Mutating an antibody against molybdopterin converting factor

An aspartate on a loop of molybdopterin converting factor sat cradled by the starting antibody, hydrogen bonded to a run of consecutive heavy-chain residues. Around it, the antibody's variable domains reached across a strand and a helix of the target. Every structure and binding effect described here, however plausible, was computed rather than measured.

The target sequence: MEIQIISFGKISEFIAHQKLEISDISNTDELKAYLETSFPLLSNMKYKLSLNKDIVQENTAISNQDTVGIMPPFSGG

The starting antibody: VH: EVQLQQSGAELVKPGASVKLSCTASGFSIIFFTMHWVKQRPEKGLEWIGRIGTRSGETKYDPKFQDKATITADTSSNTAYLQLSSLTSEDTAVYYCAGQLGIVIHYWGQGTTLTVSS VL: DIQMTQSPASLSASVGETVTITCRASGNIYGLLAWYQQKQGKSPQLLVYNAAYLADGVPSRFSGSGSGTQYSLKINSLQPEDFGSYYCQHYRRTPWTFGGGTKLEIK

Structure prediction before any mutation:
């Protein structure tokens, strides 16, 4: 599966805007764990995910070619 | 203490098939994407392919697409590499490797495969 | 597919010297690059991931750097236990590819 990562604010300093190829990840809870394992600085800060421009508020399925935003918590919702 | 324990050395005839195994301990393979890597003397490391252990999805380098089959059995915590139609070019050490997050973190000890003649 | 060109293929250096090994990718890999060390007769071990982050337990005399298509591994104050082979590898997308390796020999 391939997803588009868009990073904002300080997060963009260590996670680039990019297409990311992932395996065995089907929902936003699994993606969050994957991102924190892959980019450990993320686990030490507060952030929000968006899925196709909608803020993730509960575990949500991810599909191929989805756009995932990673942003500081000050983002409007 | 995550360990990847690979099956023992193999001596096989050209034209045969072989199935190498890689068993994890200290961790369930469902948390890994499992990779196989070939190393011949003087040739360095070559990526063969990978399997997502929960989905069963596989990806291969095109050079190995018709040579290698990667499988996993989560109940035995074991990944497998099957190599078919063996030739002398398949003589090598084969490593399994465990990807946690985005990068490989763990390597097995390697299995030496010798294809006679 | 992204190819990795690693240089030099071999390198001789004395204990205490600083050495640098380089890798070039044929396309942008966005810092998704690892360095592995392989000692004679052993399996590879992760040294550096995401271009610049040291794996747990790796001495600080190792450092990685780079972005885009150009990456480097630097070993300061070379120690006897550092000799062996070094490989870069990208994980931007499948197929994953390794650099050709660098054999580091103690002079």
């Amino acid at each position: 599966m391939e997803i588009q990562i868009i990073s904002f604010g300080k997060i963009s300093e260590f996670i680039a805007h990019q297409k990311l190829e992932i395996s065995d990840i089907s929902n936003t809870d699994e993606l969050k764990a994957y991102l924190e394992t892959s980019f450990p600085l993320l686990s030490n800060m507060k952030y929000k995910l968006s899925l196709n421009k909608d803020i993730v508020q509960e575990n949500t399925a991810i599909s191929n070619q989805d756009t995932v935003g990673i942003m500081p918590p000050f983002s409007g919702g | 203490e995550v360990q990847l324990q690979q099956s023992g050395a193999e001596l096989v005839k050209p034209g045969a098939s072989v199935k190498l195994s890689c068993t994890a301990s200290g961790f369930s393979i469902i948390f890994f994407t499992m990779h196989w890597v070939k190393q011949r003397p003087e040739k360095g490391l070559e990526w063969i392919g990978r399997i997502g252990t929960r989905s069963g999805e596989t990806k291969y380098d095109p050079k190995f697409q018709d040579k290698a089959t990667i499988t996993a059995d989560t109940s035995s915590n074991t990944a497998y590499l099957q190599l078919s139609s063996l030739t002398s070019e398949d003589t090598a050490v084969y490593y399994c490797a465990g990807q946690l997050g985005i990068v490989i973190h763990y390597w097995g000890q390697g299995t030496t495969l010798t294809v006679s003649s | 597919d992204i190819q990795m060109t690693q240089s030099p293929a071999s390198l001789s250096a004395s204990v205490g010297e600083t050495v640098t090994i380089t890798c070039r990718a044929s396309g942008n890999i966005y810092g998704l690059l690892a360095w592995y060390q392989q000692k004679q007769g052993k399996s590879p071990q992760l040294l550096v991931y995401n271009a610049a982050y040291l794996a747990d337990g790796v001495p600080s005399r190792f450092s990685g750097s780079g972005s885009g298509t150009q990456y480097s591994l630097k070993i300061n104050s070379l120690q006897p236990e550092d000799f062996g082979s070094y490989y870069c590898q990208h994980y931007r997308r499948t197929p994953w590819t390794f650099g050709g390796g660098t054999k580091l020999e103690i002079k």

Antibody residues carry the prefix H: for the heavy chain or L: for the light chain, and target residues have no prefix. Numbering is sequential along each chain.

The aspartate was Asp24, held by H:Thr53, H:Arg54 and H:Ser55 in the CDR-H2 loop. CDR-H3 lay against the helix bearing Tyr34 and Ser38, while the light chain met residues from Ala16 to Glu21 and from Ser38 to Leu41. A script chose the mutations and applied them to the best design so far, called the template.

Design 1. The variant with methionine in place of H:Phe32 and leucine in place of H:Ile102 behaved as an improved binder in the prediction. In CDR-H1, the methionine only grazed Asp24, as the phenylalanine had. In CDR-H3, the leucine kept the isoleucine's backbone hydrogen bond to Ser38 and its packing against Tyr34 and Ser38, and also reached Leu20 and Phe39. Leucine branches farther from the backbone, which may have suited those hydrophobic neighbours, although neither mutation was tested alone. This design became the template.

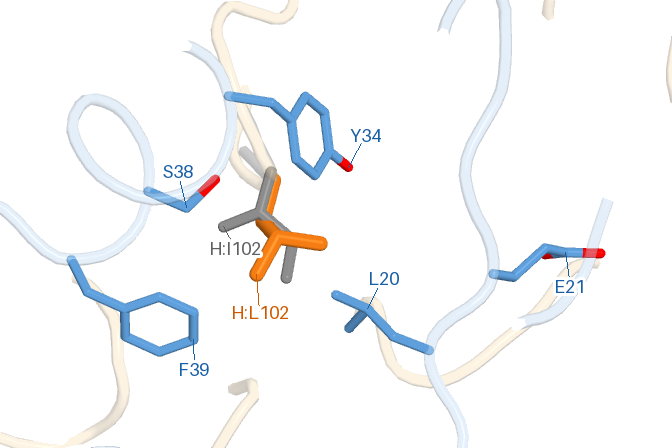
Leucine (orange) in place of H:Ile102 (gray), with target residues Leu20, Glu21, Tyr34, Ser38 and Phe39 in blue. These views use one predicted model apiece and draw its polar contacts as dashes; the text counts only contacts that most of the models share.

Design 2. There was reason to expect that methionine in place of H:Gly101 made binding much weaker. This CDR-H3 glycine had brushed Tyr34, Thr37 and Ser38, and after the mutation the antibody could not be placed reliably on the target. Glycine has no side chain and allows unusual backbone angles, so methionine probably crowded the helix or distorted the loop. The template was kept.

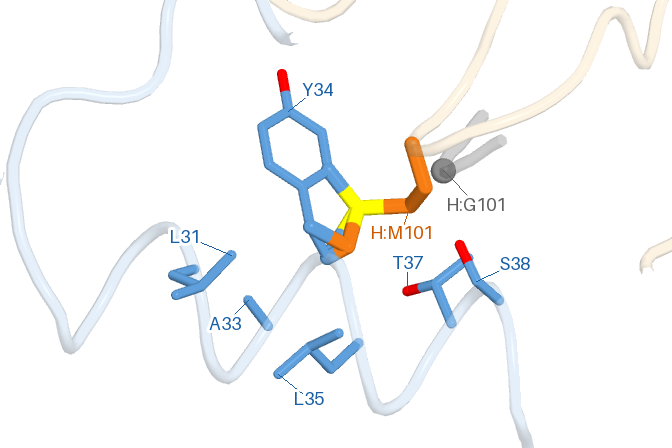
Methionine in place of H:Gly101, with target residues including Tyr34, Thr37 and Ser38.

Design 3. With histidines in place of H:Thr53 and L:Arg93, predicted affinity slipped. H:His53 kept the backbone hydrogen bond to Asp24 and added packing against it, while L:His93 in CDR-L3 only skimmed Glu21, like the arginine before it. Elsewhere, L:Tyr30 stopped resting on Gln18, and L:Arg92 lost its packing with Lys19. Those light-chain losses may have outweighed the gain, and both mutations were dropped.

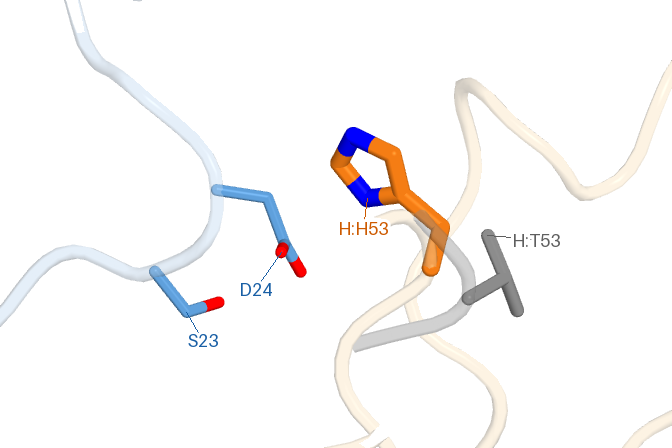
Histidine in place of H:Thr53, beside the target's Ser23 and Asp24.

Design 4. The variant with lysine in place of H:Met32 was predicted to bind about as well as the template. Both side chains made only marginal contact with Asp24, so the new positive charge found no salt bridge there. H:Leu100 settled against Thr37 and L:Leu32 against Phe39, without a clear benefit. The methionine stayed.

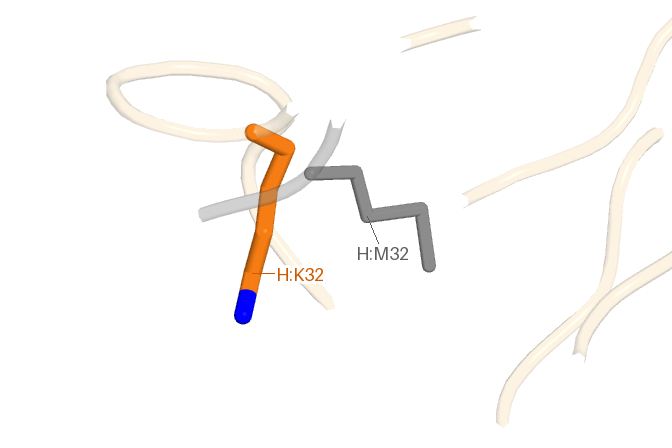
Lysine in place of H:Met32, with no target residue near enough to be drawn.

Design 5. Asparagine in place of H:Ser55, together with serine in place of H:Leu100, was expected to make binding far weaker. H:Ser55 had hydrogen bonded to Asp24 through both backbone and side chain, whereas H:Leu100 in CDR-H3 had hardly met Thr37. No dependable complex emerged. Losing the small hydroxyl beside the aspartate was a plausible cause, but the leucine might also have supported its own loop. Neither mutation was retained.

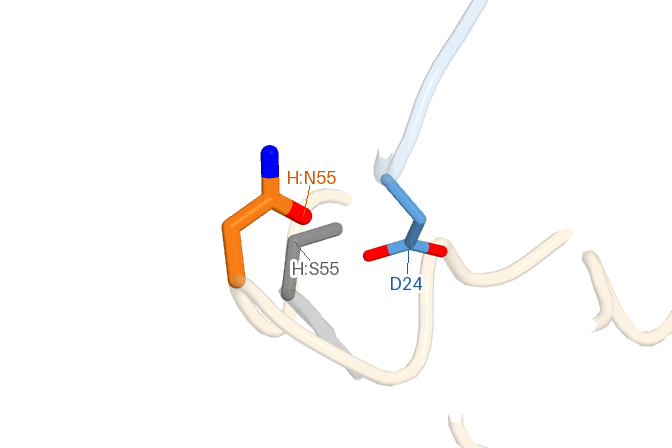
Asparagine in place of H:Ser55, next to the target's Asp24.

Design 6. With aspartate in place of H:Gly52, computed affinity fell sharply. The glycine had sat just ahead of the CDR-H2 residues holding Asp24, touching that residue only lightly, and the variant had no convincing bound arrangement. A side chain here may have disturbed the shape of the loop, with repulsion between the aspartates as a possible extra cost. The template stood.

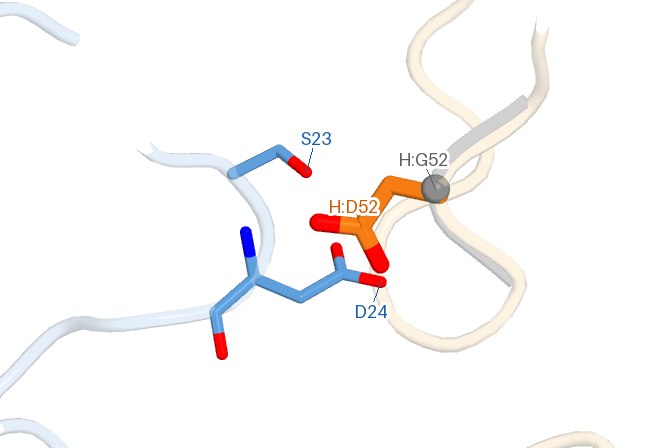
Aspartate in place of H:Gly52, overlaid on the template's pose near the target's Ser23 and Asp24.

Design 7. The variant with tyrosine in place of H:Gly101 and glutamine in place of H:Leu102 was modelled as a severely compromised binder. The glycine had skirted the helix, and the leucine had nestled among Leu20, Tyr34, Ser38 and Phe39. The new complex was too uncertain to show what replaced those contacts. Given design 2, the loss of glycine could have been enough, which left the glutamine's effect unknown. Both were discarded.

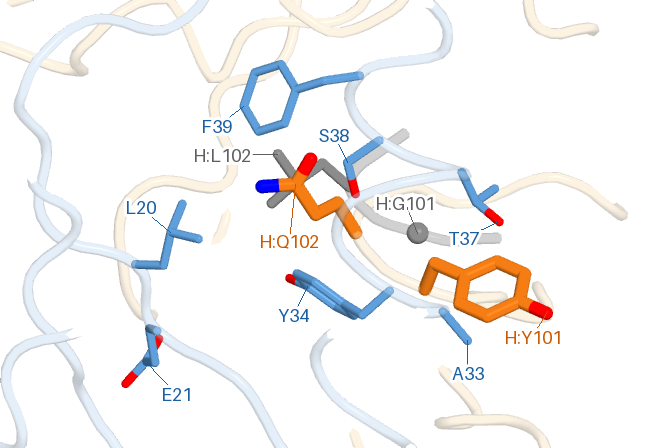
Tyrosine in place of H:Gly101 and glutamine in place of H:Leu102, with target residues including Leu20, Tyr34, Ser38 and Phe39.

Design 8. There was reason to expect much weaker binding from serine in place of H:Gly52 and isoleucine in place of H:Thr53. In the template, the glycine had lain at the edge of Asp24 and the threonine's backbone had bonded to it. The variant gave no trustworthy pose. Even a small side chain may have been too much at H:52, though the isoleucine could have shared the blame. The template was unchanged.

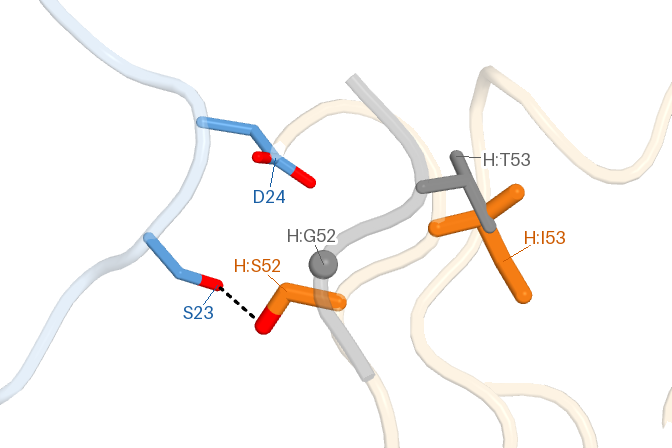
Serine in place of H:Gly52 and isoleucine in place of H:Thr53, beside the target's Ser23 and Asp24.

Design 9. With tyrosine in place of H:Gly101 and alanine in place of L:Tyr30, predicted affinity dropped steeply. The CDR-L1 tyrosine had leaned on Ala16 and Gln18, a surface that alanine's methyl group could hardly cover. The design thus removed a ring from an existing contact and added one where glycine had skimmed the helix. It could not be positioned with confidence and was set aside.

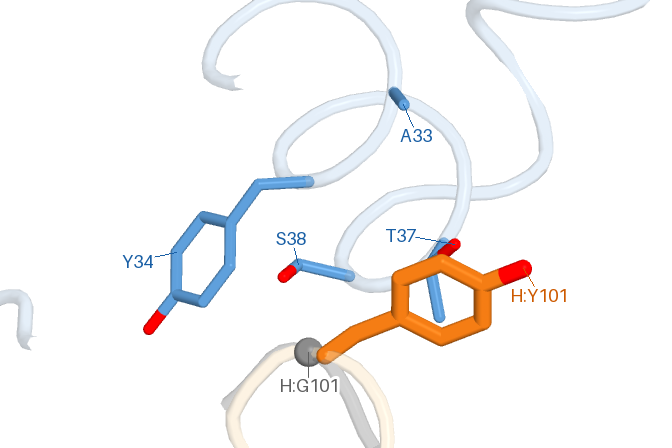
Tyrosine in place of H:Gly101, laid onto the template's pose with the target's Ala33, Tyr34, Thr37 and Ser38.

Design 10. Tyrosine in place of H:Gly101, now with threonine in place of L:Tyr30, was expected to weaken binding greatly. Threonine offered a hydroxyl but no ring to lay against Ala16 and Gln18, and again no reliable complex resulted. Because designs 9 and 10 both replaced the glycine beside the helix, neither showed how much L:Tyr30 mattered by itself. The template remained.

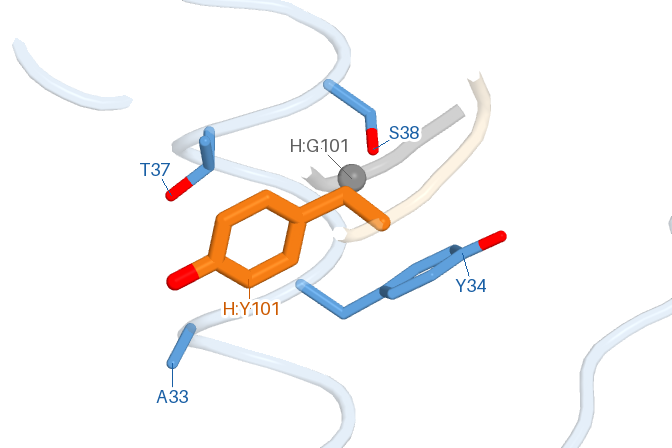
Tyrosine in place of H:Gly101, near the target's Ala33, Tyr34, Thr37 and Ser38.

Design 11. The variant with serine in place of H:Arg50 and tyrosine in place of H:Leu102 came out as a far poorer predicted binder. The CDR-H2 arginine had made glancing contact with Glu21 and Ser23, and the leucine had fitted against Leu20, Tyr34, Ser38 and Phe39. The variant's binding geometry was unresolved. Tyrosine may have been too large for that space, or losing a positive charge near Glu21 may have hurt. Neither mutation went forward.

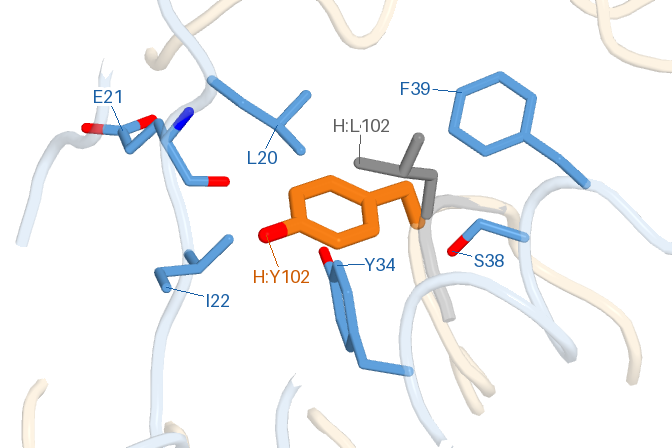
Tyrosine in place of H:Leu102, superimposed on the template's pose among target residues including Leu20, Tyr34, Ser38 and Phe39.

Design 12. With aspartate in place of H:Gly101, modelled affinity plunged. The glycine's light contact with Tyr34, Thr37 and Ser38 gave way to no credible pose. A short, charged side chain had now fared as badly as a long, hydrophobic one, suggesting that the trouble lay in having a side chain there at all. The glycine was kept.

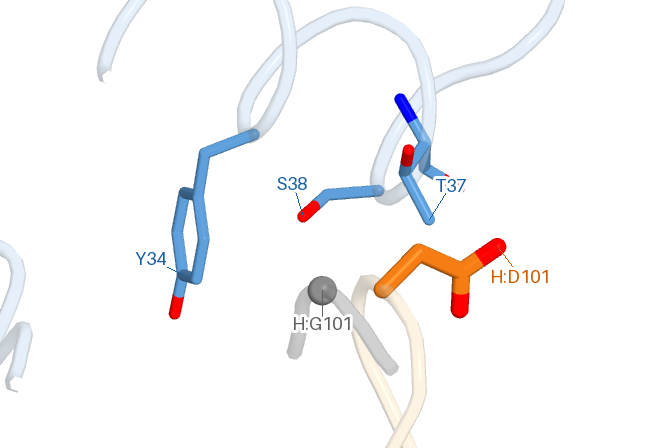
Aspartate in place of H:Gly101, overlaid on the template's pose beside the target's Tyr34, Thr37 and Ser38.

Design 13. Carrying lysine in place of H:Thr53 and tyrosine in place of L:Thr94, this variant behaved as a badly compromised binder in the model. The lysine kept the backbone bond to Asp24 and lay against it, while H:Arg54 lost its own packing there. In CDR-L3, the threonine had hydrogen bonded to Glu21 through backbone and side chain; the tyrosine merely rested on it. A hydroxyl at the end of a ring probably could not stand in for one near the backbone, though the lysine may also have contributed. Both were rejected.

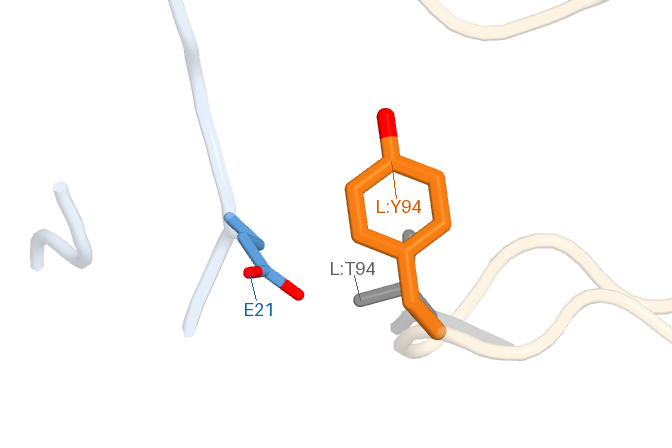
Tyrosine in place of L:Thr94, with the target's Glu21.

Design 14. There was reason to expect that tyrosine in place of H:Gly52 and valine in place of H:Leu100 made binding far weaker. Where glycine had only grazed Asp24, tyrosine pressed against Ile22, Ser23 and Asp24 and hydrogen bonded to the Ile22 backbone. The valine, like the leucine, scarcely reached Thr37, and L:Arg92 lost its packing with Lys19. These contacts did not explain so large a decline, though strain in CDR-H2 was one possibility. The template held.

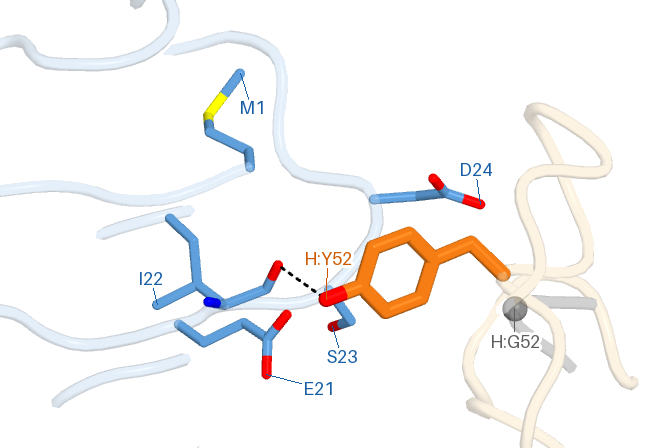
Tyrosine in place of H:Gly52, with target residues including Ile22, Ser23 and Asp24.

Design 15. With aspartate in place of H:Glu57, predicted affinity was essentially preserved. The CDR-H2 glutamate had just reached Ser23, and the shorter aspartate kept the charge but made no consistent contact with the target. That fringe contact apparently counted for little. The template kept its glutamate.

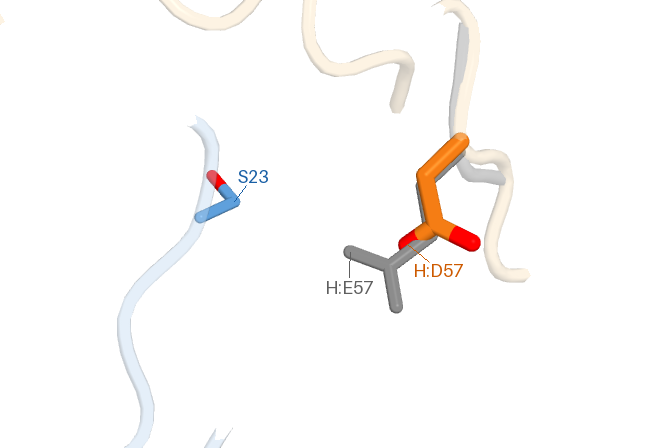
Aspartate in place of H:Glu57, with the target's Ser23.

Design 16. The variant with tryptophan in place of L:Tyr30 and aspartate in place of L:Leu32 was computed to be a much worse binder. In CDR-L1, the tyrosine had covered Ala16 and Gln18, while the leucine had loosely bordered Gln18, Leu20 and Phe39. No well-defined complex was obtained. The larger ring may not have fitted, or a negative charge may have been costly beside hydrophobic Leu20 and Phe39. Neither mutation was adopted.

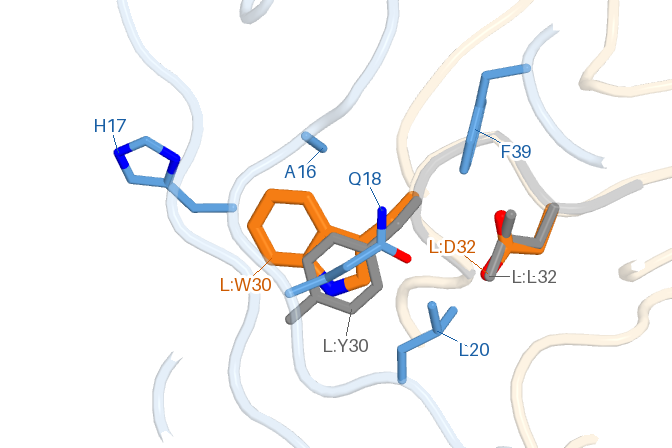
Tryptophan in place of L:Tyr30 and aspartate in place of L:Leu32, laid onto the template's pose with the target's Ala16, His17, Gln18, Leu20 and Phe39.

Design 17. Asparagine in place of H:Leu102, with serine in place of L:Leu32, was expected to make binding stronger. The asparagine kept the backbone hydrogen bond and packing with Ser38 but gave up packing against Leu20, Tyr34 and Phe39. The serine only brushed Gln18, and L:Tyr53 in CDR-L2 came to rest on Pro40. With so much hydrophobic contact lost, the improvement had no obvious explanation, although compact, uncharged residues might have let the antibody seat itself differently. The pair entered the template together.

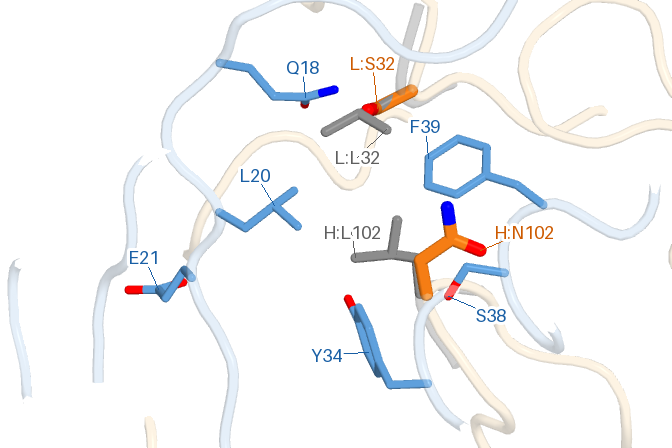
Asparagine in place of H:Leu102 and serine in place of L:Leu32, with target residues including Gln18, Leu20, Tyr34, Ser38 and Phe39.

Design 18. With glutamine in place of L:Arg92, predicted affinity climbed. This CDR-L3 position kept its hydrogen bond to the Lys19 backbone but no longer packed against that residue, and H:Thr33 in CDR-H1 gained a hydrogen bond to Ser23. Glutamine can donate a hydrogen bond without carrying a positive charge, so it may have relieved repulsion from the lysine. The mutation was carried forward.

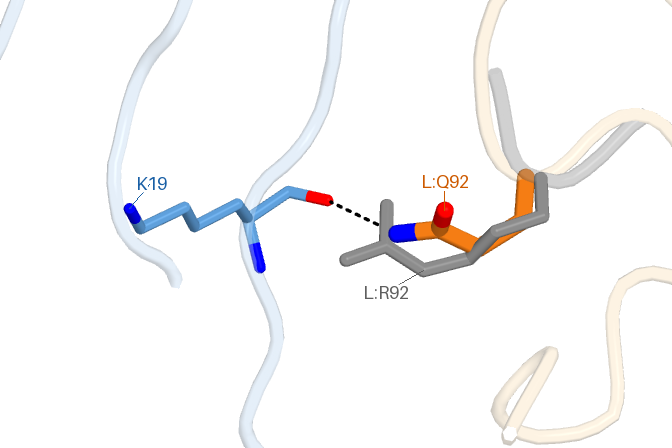
Glutamine in place of L:Arg92, beside the target's Lys19.

Design 18 was the best overall and was predicted to bind far better than the starting antibody. It differed from the start by H:Met32, H:Asn102, L:Ser32 and L:Gln92.

The final antibody: VH: EVQLQQSGAELVKPGASVKLSCTASGFSIIFMTMHWVKQRPEKGLEWIGRIGTRSGETKYDPKFQDKATITADTSSNTAYLQLSSLTSEDTAVYYCAGQLGNVIHYWGQGTTLTVSS VL: DIQMTQSPASLSASVGETVTITCRASGNIYGSLAWYQQKQGKSPQLLVYNAAYLADGVPSRFSGSGSGTQYSLKINSLQPEDFGSYYCQHYQRTPWTFGGGTKLEIK

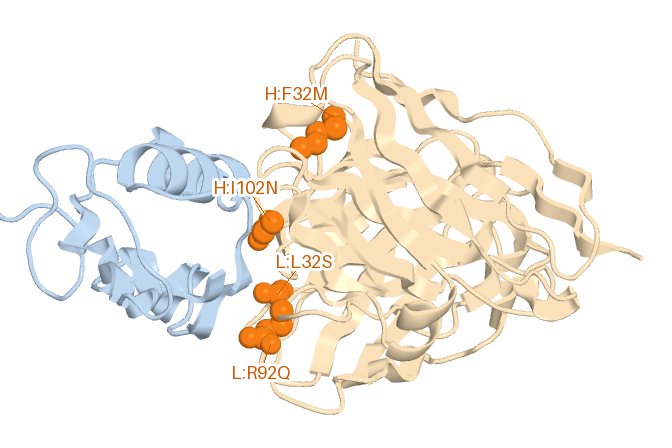
The whole final complex, with the target in pale blue, the antibody in pale orange and the side chains that differ from the start as orange spheres.

The predictions favored a binder that met this target with well-placed hydrogen bonds. H:Thr53, H:Arg54 and H:Ser55 held Asp24 largely through their backbone, helped by the serine's hydroxyl, while H:Thr33 bonded to Ser23. Glu21 was paired with the short hydroxyl side chain of L:Thr94 and, in the final complex, a salt bridge from H:Arg50. Beside Lys19, a neutral amide at L:92 was preferred to arginine. Aromatic rings supplied packing, with L:Tyr30 on Ala16 and Gln18, and L:Tyr49 and L:Tyr53 on Pro40.

At Ser38, the favored designs kept a backbone hydrogen bond from H:102, and L:Asn50 bonded to the same residue. A medium-sized side chain at H:102 served, either leucine or, with serine at L:32, asparagine. H:32 and H:57 tolerated the changes tried.

The clearest thing to avoid was replacing H:Gly52 or H:Gly101, since every design that did so had much weaker predicted binding, even when it gained contacts. The predictions also went against replacing H:Thr53, H:Ser55 or L:Thr94, placing tyrosine at H:102 or putting aspartate at L:32, although each of those was tested only alongside another mutation.